Biochemist: The starting design is a 69-residue minibinder against a DUF2188 domain-containing protein from Ureaplasma.

Target: MATVAKKSTTKTQSTEKAAPKPTYYLSPYGDKGWKIMKRGGVRVTKVFKTKKEALEYSKTLCKNQEAVIFIQRKDGSFQDVKNYRDE

Starting binder: SARNDRVIGEAFYEYLQEQIRAQGASSEAEIKRIIRAMKGMLSARLNRLLRDGLRRKSPELYRIFLEAQ

Co-folded model of the target and the binder:
């Protein structure tokens, strides 16, 4: 008699699982704009006409979610990474 | 701070893993090219944080990073 072959799974008894803290990218969008997007996401979280506006928004977003955000330049290189995970 | 630097380095390690996966890279030569491209996109400071994160997270990628100079 077959045992089940599906292992998939299951369950498990973990006490609680904490969601991983998110990672964001602040990147060029189009010719002149900027976007913020979550790693692994399929949709842009928000688009901005200026980097200043994007940076201001990202501070609140990332503080509230204890996120890390990669900040890119127009040429795609990395200007900085800001870490808002606690401590 | 040291903790902040460690978090950033690990974030770059995770980014490298995602790039390897997204590009389907499987040979050492392909991975080395990805690493060289990343080095060109990072300041000296961020390159050091990536290096240190690789040293902590993956001896194999750390070795390739050193050889990709």
């Amino acid at each position: 008699m077959a045992t089940v072959a599906k292992k998939s799974t299951t369950k498990t008894q973990s006490t609680e699982k904490a969601a991983p803290k998110p990672t964001y990218y602040l990147s060029p969008y189009g010719d002149k704009g900027w976007k913020i997007m979550k790693r692994g996401g399929v949709r842009v979280t928000k688009v901005f006409k200026t980097k200043k506006e994007a940076l201001e928004y990202s501070k609140t977003l990332c503080k509230n979610q204890e996120a890390v955000i990669f900040i890119q330049r127009k040429d795609g290189s990395f200007q900085d990474v800001k870490n808002y995970r606690d401590e | 701070s040291a903790r902040n630097d460690r978090v950033i380095g690990e974030a770059f390690y995770e980014y490298l893993q995602e790039q390897i996966r997204a590009q389907g890279a499987s040979s050492e030569a392909e991975i080395k090219r990805i690493i060289r491209a990343m080095k060109g996109m990072l300041s000296a400071r961020l390159n050091r944080l990536l290096r240190d994160g690789l040293r902590r997270k993956s001896p194999e990628l750390y070795r390739i990073f050193l050889e990709a100079q």

How does it sit?

Structural biologist: All structures and outcomes here are computed predictions, not measurements. The binder's first helix lies across the target's strands. Its Ile8, Ala11, Phe12 and Tyr15 cover a hydrophobic patch formed by target Tyr25, Phe70, Phe78 and Val81. Binder Met41 and Leu42 also meet Phe78, with Met41 adding a backbone hydrogen bond. Around the edge, binder Asn4 and Val7 touch target Asn83, while binder Arg3, Glu14 and Arg45 form salt bridges with target Glu87, Arg39 and Asp80, respectively.

Biochemist: The first step is L42M, in the loop after the second helix, where leucine rests against target Phe78. What happens?

Structural biologist: It ranks higher and becomes the parent, the best design so far, on which further changes are made. Methionine touches the same ring, so the contacts don't explain the gain; perhaps its flexible chain fits more comfortably.

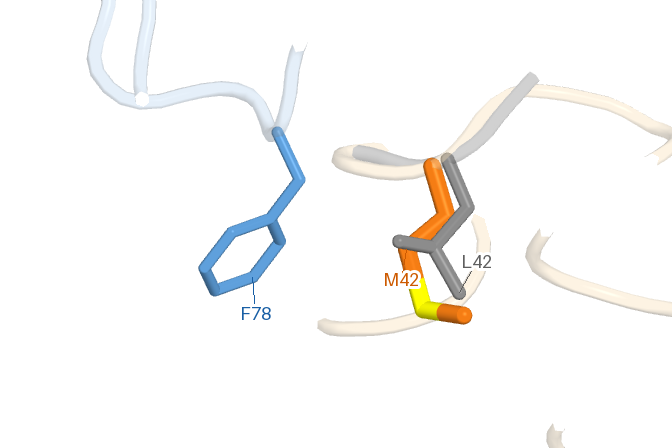
L42M beside target Phe78, with the old side chain gray, the new one orange and the target blue. Dashes in these pictures mark polar contacts in a single prediction; the text goes by what most predictions agree on, which may be fewer bonds.

Biochemist: What about F12L+E18Y+G40A+M42L?

Structural biologist: In the parent, Phe12 touches target Phe70, Phe78 and Val81, Glu18 bonds with target Tyr25 and Arg39, Gly40 has no lasting partner, and Met42 meets target Phe78. The combination ranks far lower. The binder shifts, its Leu12 misses Phe78, and its Tyr18 only grazes target Gln72. Binder Met38 reaches Phe78, but backbone hydrogen bonds to that residue and Arg39 disappear. No single change can be blamed.

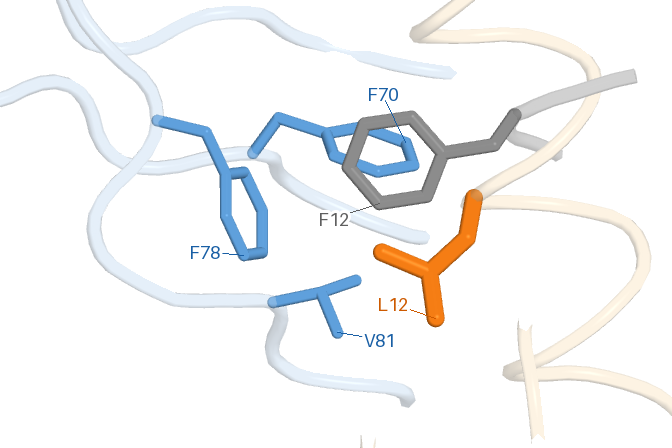
The F12L change from this combination, with target Phe70, Phe78 and Val81.

Biochemist: Binder Ala11 sits against target Phe70 and has a backbone hydrogen bond with target Arg39. How does A11M fare?

Structural biologist: Far lower than the parent. Methionine trades those partners for target Val68, Val81 and Arg85, and binder Asn4 loses its hydrogen bond to target Asn83. The helix probably lies too close to the strands here to accommodate a longer side chain.

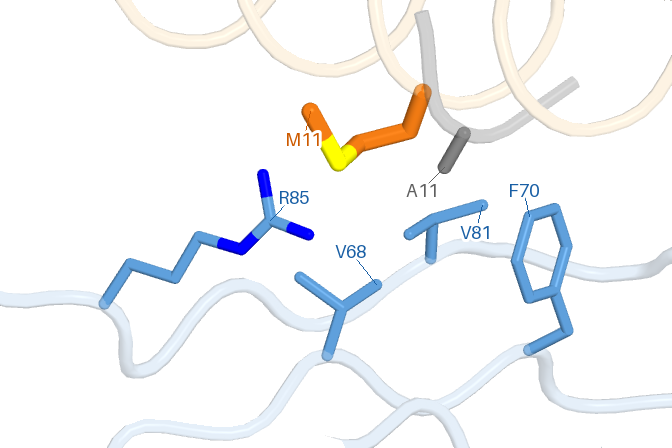
A11M among target Val68, Phe70, Val81 and Arg85.

Biochemist: And A11D, putting a charge where that alanine meets target Phe70?

Structural biologist: That ranks lower. Aspartate keeps alanine's contacts, hydrogen-bonds to target Thr23 and forms salt bridges with target Arg39 and Arg85, while binder Glu14 loses its own bridge to Arg39. The added bonds may not repay the cost of crowding a charge against a hydrophobic surface.

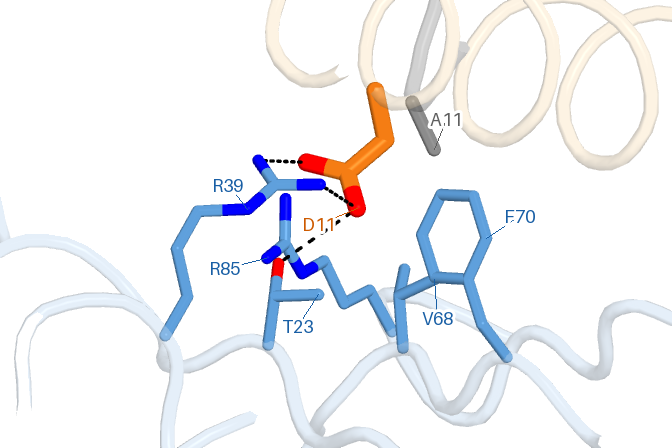
A11D with target Thr23, Arg39, Val68, Phe70 and Arg85.

Biochemist: One helical turn earlier, binder Val7 leans on target Asn83. What does V7Y do?

Structural biologist: It lowers the ranking. Tyrosine still touches Asn83, but the hydrogen bonds from binder Asn4 and Ala11 are lost, suggesting that the large ring disturbs the seating of the helix.

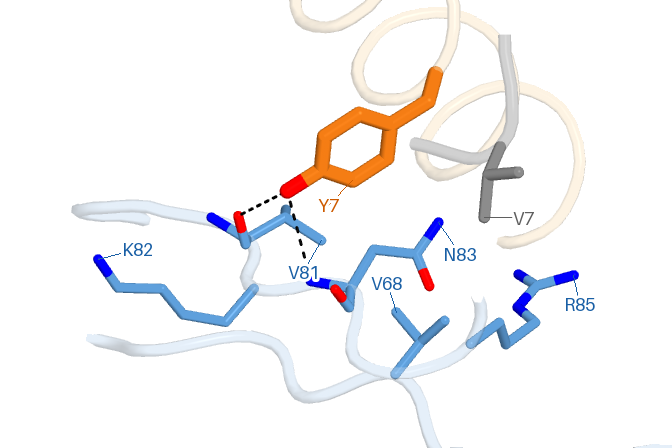
V7Y with target Val68, Val81, Lys82, Asn83 and Arg85.

Biochemist: E18V replaces the first-helix glutamate that hydrogen-bonds to target Tyr25 and pairs with target Arg39. Does it matter?

Structural biologist: The design ranks about the same, so the parent stays. Valine lies against Arg39 without either polar bond. Those bonds may be worth little overall, as is common where water competes for them.

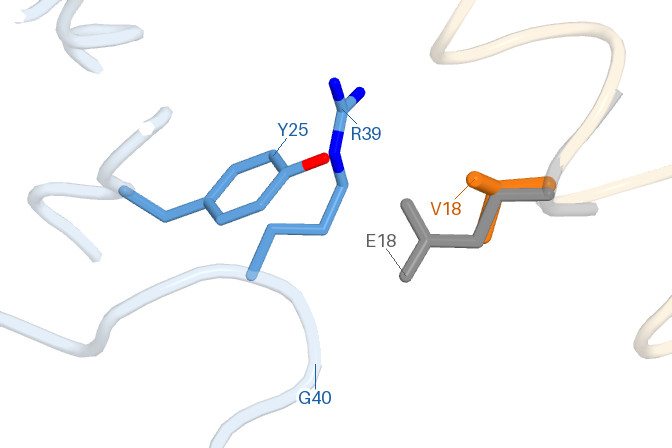
E18V near target Tyr25, Arg39 and Gly40.

Biochemist: How about A11F, an aromatic ring in place of the alanine facing target Phe70?

Structural biologist: It ranks far lower. The prediction cannot place the binder reliably, so there are no new contacts to interpret. A shortage of room would fit this result along with those for methionine and aspartate.

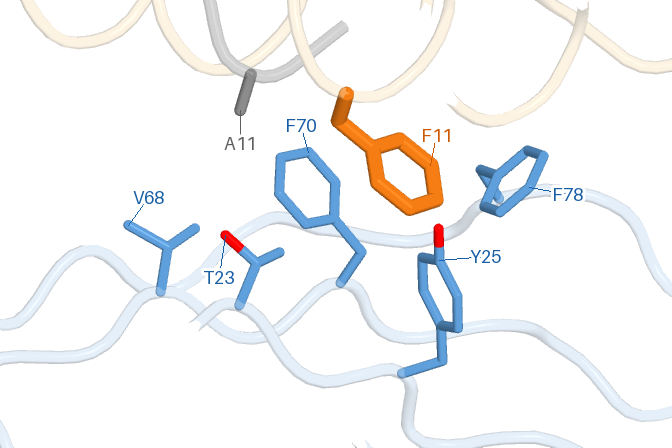
A11F with target Thr23, Tyr25, Val68, Phe70 and Phe78.

Biochemist: E14D shortens the first-helix acid that forms a salt bridge with target Arg39. What follows?

Structural biologist: The ranking is essentially unchanged, and glutamate stays. Aspartate hardly reaches Arg39, and binder Ala11 loses its backbone hydrogen bond, so neither interaction seems decisive.

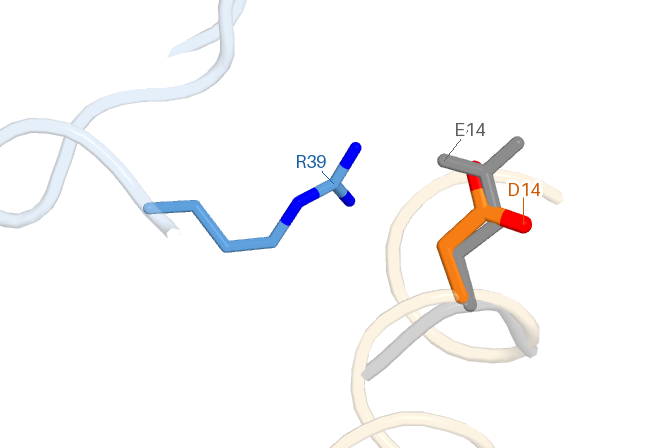
E14D beside target Arg39.

Biochemist: Its neighbor, binder Tyr15, rests against target Tyr25 and Phe78. Where does Y15V land?

Structural biologist: Lower than the parent. Valine touches target Phe70 but reaches neither of those rings. Spanning this aromatic patch probably takes a large, flat side chain.

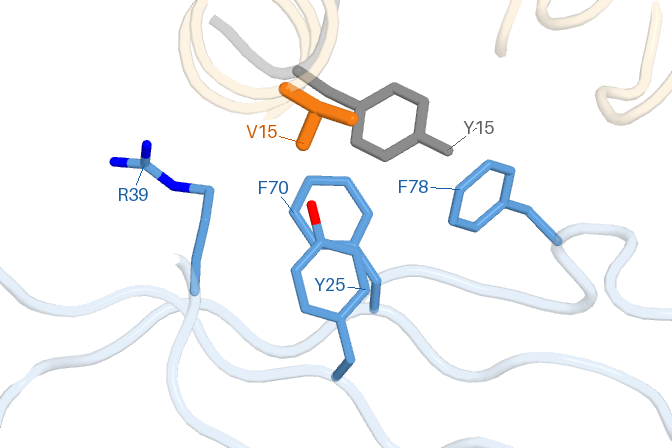
Y15V with target Tyr25, Arg39, Phe70 and Phe78.

Biochemist: What does F12L do by itself, replacing the ring that touches target Phe70, Phe78 and Val81?

Structural biologist: It ranks higher and joins L42M in the parent. Leucine retains only Phe70, but binder Ile8 now reaches target Asn83, and binder Leu46 reaches target Val81. A smaller hydrophobic residue may let the surrounding helices settle closer. The earlier combination therefore hid a change that is favorable alone.

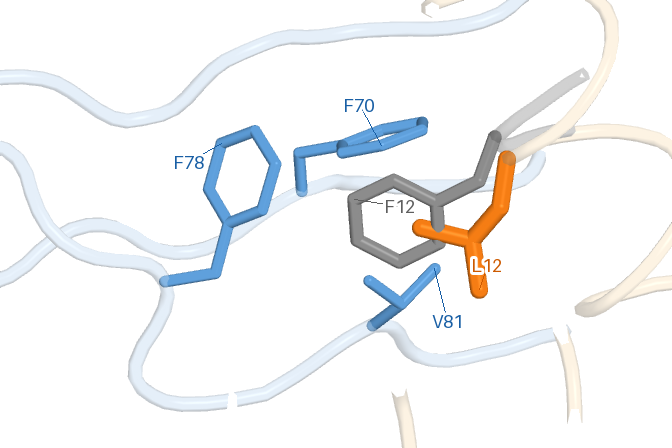
F12L alone, with target Phe70, Phe78 and Val81.

Biochemist: Binder Gly40, in the second helix, makes no consistent contact with the target. What comes of G40S?

Structural biologist: It ranks about level with the parent and is not kept. Serine finds no regular partner either, which likely explains the indifference.

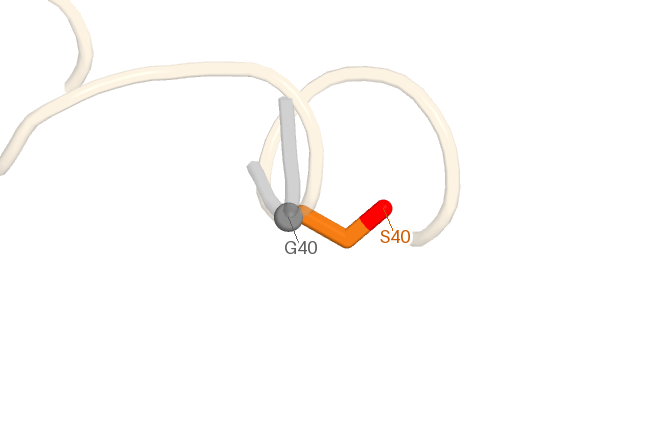
G40S, with no target residue near enough to draw.

Biochemist: On this parent, Ala11 still meets target Phe70 and Arg39. How does A11R compare?

Structural biologist: It ranks lower. Arginine preserves those contacts, touches target Val68, and hydrogen-bonds to target Thr23 and the backbone of target Lys21 and Pro22. Every larger residue tried here trails alanine, which points to limited space. The charged ones may suffer less because they find polar partners nearby.

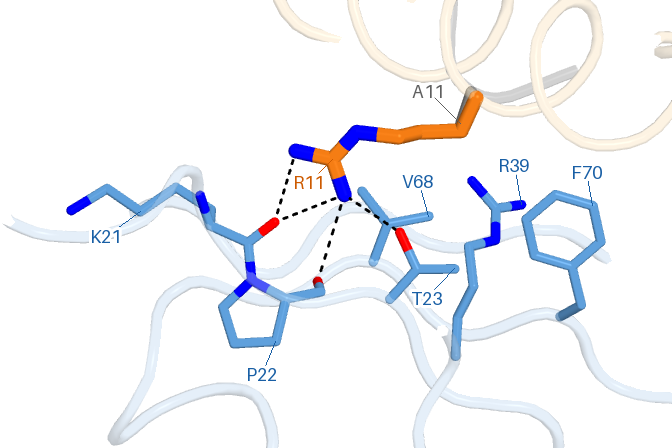
A11R with target Lys21, Pro22, Thr23, Arg39, Val68 and Phe70.

Biochemist: What happens with E14M+Y15F+E18Y+M42L?

Structural biologist: Beforehand, binder Glu14 pairs with target Arg39, which binder Glu18 now only brushes. Binder Tyr15 covers target Tyr25, Phe70 and Phe78, and binder Met42 also meets Phe78. This step ranks far lower. Met14 lies against Arg39, Phe15 keeps the aromatic contacts and adds target Gln72, Tyr18 skims Tyr25 and Gln72, and Leu42 stays on Phe78. However, the binder moves, losing packing at its Val7 and Ile8 and the backbone bond from its Met41. Both combinations that shift the binder contain E18Y and M42L, which makes them suspects, though E18Y is never isolated.

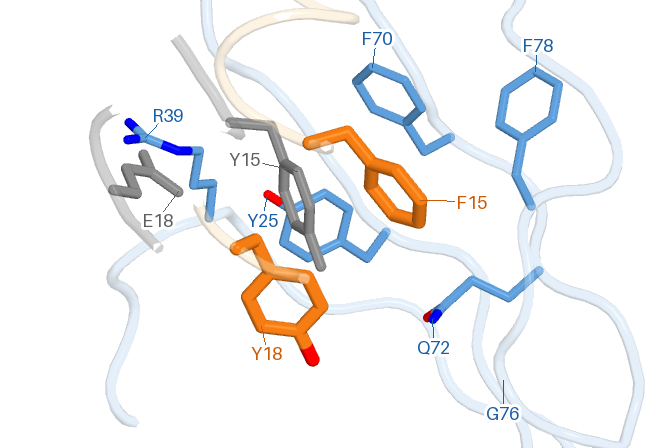
Y15F and E18Y with target Tyr25, Arg39, Phe70, Gln72, Gly76 and Phe78.

Biochemist: That Met41, in the binder's second helix, touches target Phe78 and bonds to it backbone to backbone. What about M41Q?

Structural biologist: The ranking hardly moves, and the parent stands. Glutamine's packing goes to target Ser77 while the backbone bond survives, so the main chain may matter more here than the side chain.

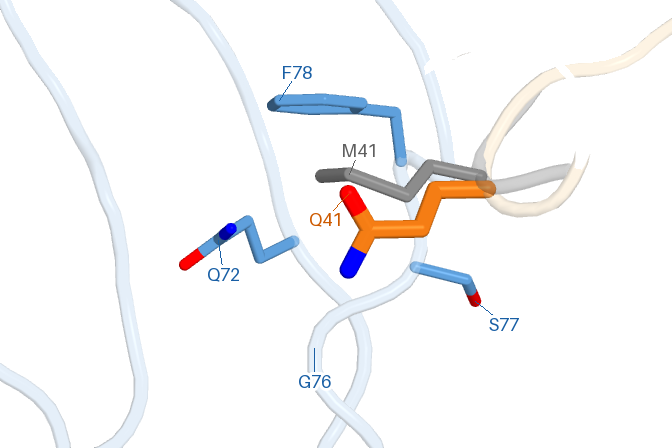
M41Q with target Gln72, Gly76, Ser77 and Phe78.

Biochemist: Binder Val7 now contacts target Asn83 and Arg85. What is the effect of V7Q?

Structural biologist: The design ranks lower, although glutamine hydrogen-bonds to Asn83 and still touches Arg85. Taken with the tyrosine result, this suggests that a compact nonpolar side chain suits the spot.

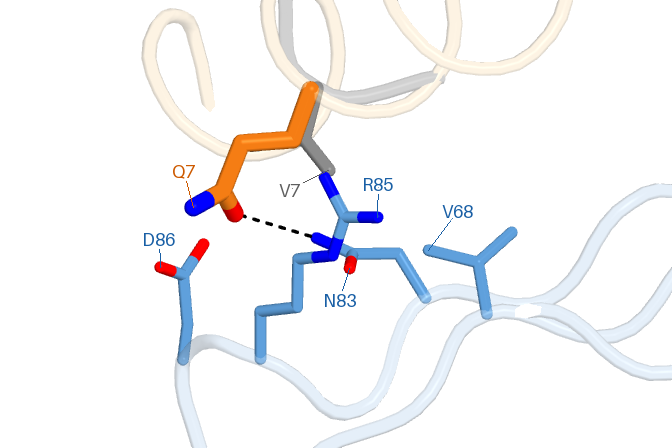
V7Q with target Val68, Asn83, Arg85 and Asp86.

Biochemist: And V7A+I8V+E14D+E18H, all along the first helix?

Structural biologist: The parent's Val7 touches target Asn83 and Arg85, and its Ile8 touches target Val81 and Asn83. Its Glu14 pairs with target Arg39, which its Glu18 grazes. Together the changes rank lower. Ala7 keeps only Asn83, Val8 keeps only Val81, Asp14 scarcely reaches Arg39, and His18 has no stable partner. Since E14D alone was neutral on an earlier parent, thinner packing at positions 7 and 8 is a plausible cause, but the effects cannot be separated.

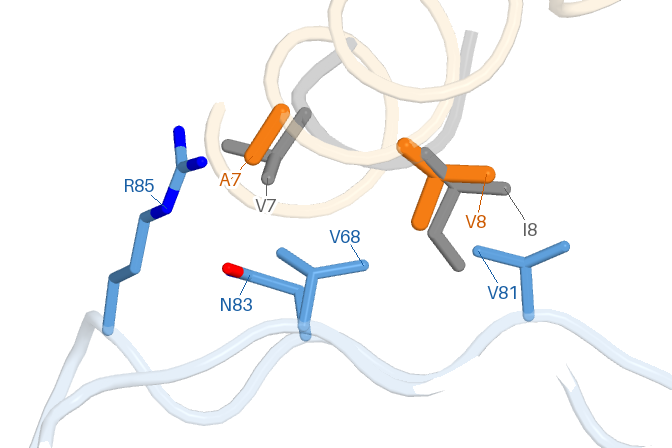
V7A and I8V with target Val68, Val81, Asn83 and Arg85.

Biochemist: How does E18D+R33A+M41Q+L46Y turn out?

Structural biologist: In the parent, Glu18 brushes target Arg39, Arg33 in the second helix has no regular target contact, Met41 holds target Phe78, and Leu46 in the third helix lies against target Asp80 and Val81. The set ranks higher and becomes the parent.

Binder Asp18 forms a salt bridge with Arg39 and a hydrogen bond with target Tyr25, while Ala33 remains uninvolved. Binder Gln41 touches target Ser77 and Phe78 and bonds to the latter's backbone. Binder Tyr46 rests on Phe78 and Val81 and hydrogen-bonds to Asp80 and the Val81 backbone. Elsewhere, binder Tyr15 gains a hydrogen bond to target Gln72 and binder Leu12 moves from target Phe70 to Phe78, while binder Ile8 loses Val81 and binder Arg45 loses Asp80. Tyrosine's ring and hydroxyl plausibly suit this partly hydrophobic, partly polar edge, but the gain belongs to the whole set.

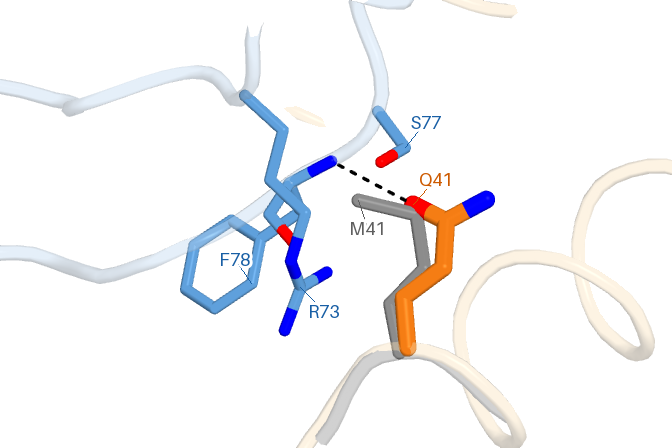
M41Q with target Arg73, Ser77 and Phe78, the old binder overlaid on the new pose.

Biochemist: Binder Glu14 now lies along target Arg39 as well as pairing with its charge. What does E14L do?

Structural biologist: It ranks about even, so glutamate is retained. Leucine keeps the packing without the salt bridge, again suggesting that this charge is dispensable.

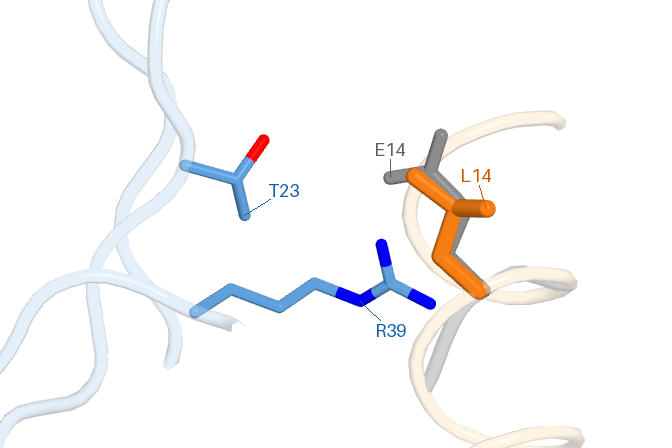
E14L with target Thr23 and Arg39.

Biochemist: Which design comes out best overall?

Structural biologist: The one carrying F12L+E18D+R33A+M41Q+L42M+L46Y. It ranks far higher than the start, and its interface is predicted with confidence.

Final binder: SARNDRVIGEALYEYLQDQIRAQGASSEAEIKAIIRAMKGQMSARYNRLLRDGLRRKSPELYRIFLEAQ

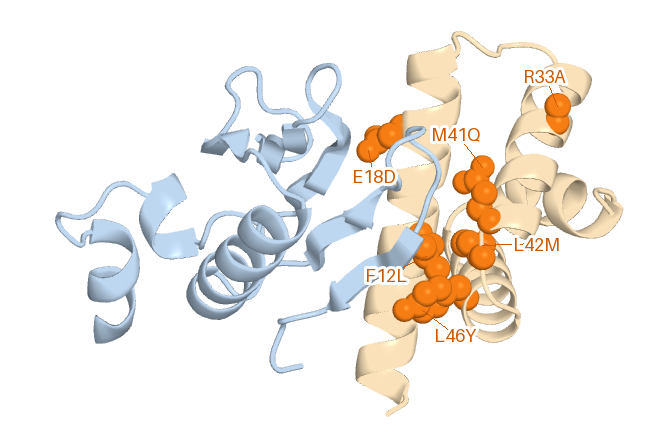
The final complex, with the target pale blue, the binder pale orange and side chains that differ from the start as orange spheres.

Biochemist: So what does this target want from a binder?

Structural biologist: The predictions favor a closely seated helix over target Tyr25, Phe70 and Phe78, with side chains sized to fit. On the binder, that means alanine at 11, leucine in preference to phenylalanine at 12, and a broad ring such as tyrosine at 15. Binder Val7 and Ile8 supply compact packing against target Asn83, beside the hydrogen bond from binder Asn4.

Along the target stretch from Ser77 to Val81, the favored designs have methionine at binder position 42 and a hydrogen bond from position 41 to the Phe78 backbone. Binder Tyr46 and Asp18 add packing and polar bonds, though they are supported only as part of a combination. Binder positions 14 and 18, facing target Arg39, each tolerate losing their charge, and position 40 accepts serine.

The predictions argue against enlarging position 11, putting a bulky or long polar residue at 7, shrinking 15 to valine, or using the combinations with Tyr18 and Leu42 that shift the binder. Extra hydrogen bonds and salt bridges do not rescue replacements at 7 or 11, where fit appears to matter more.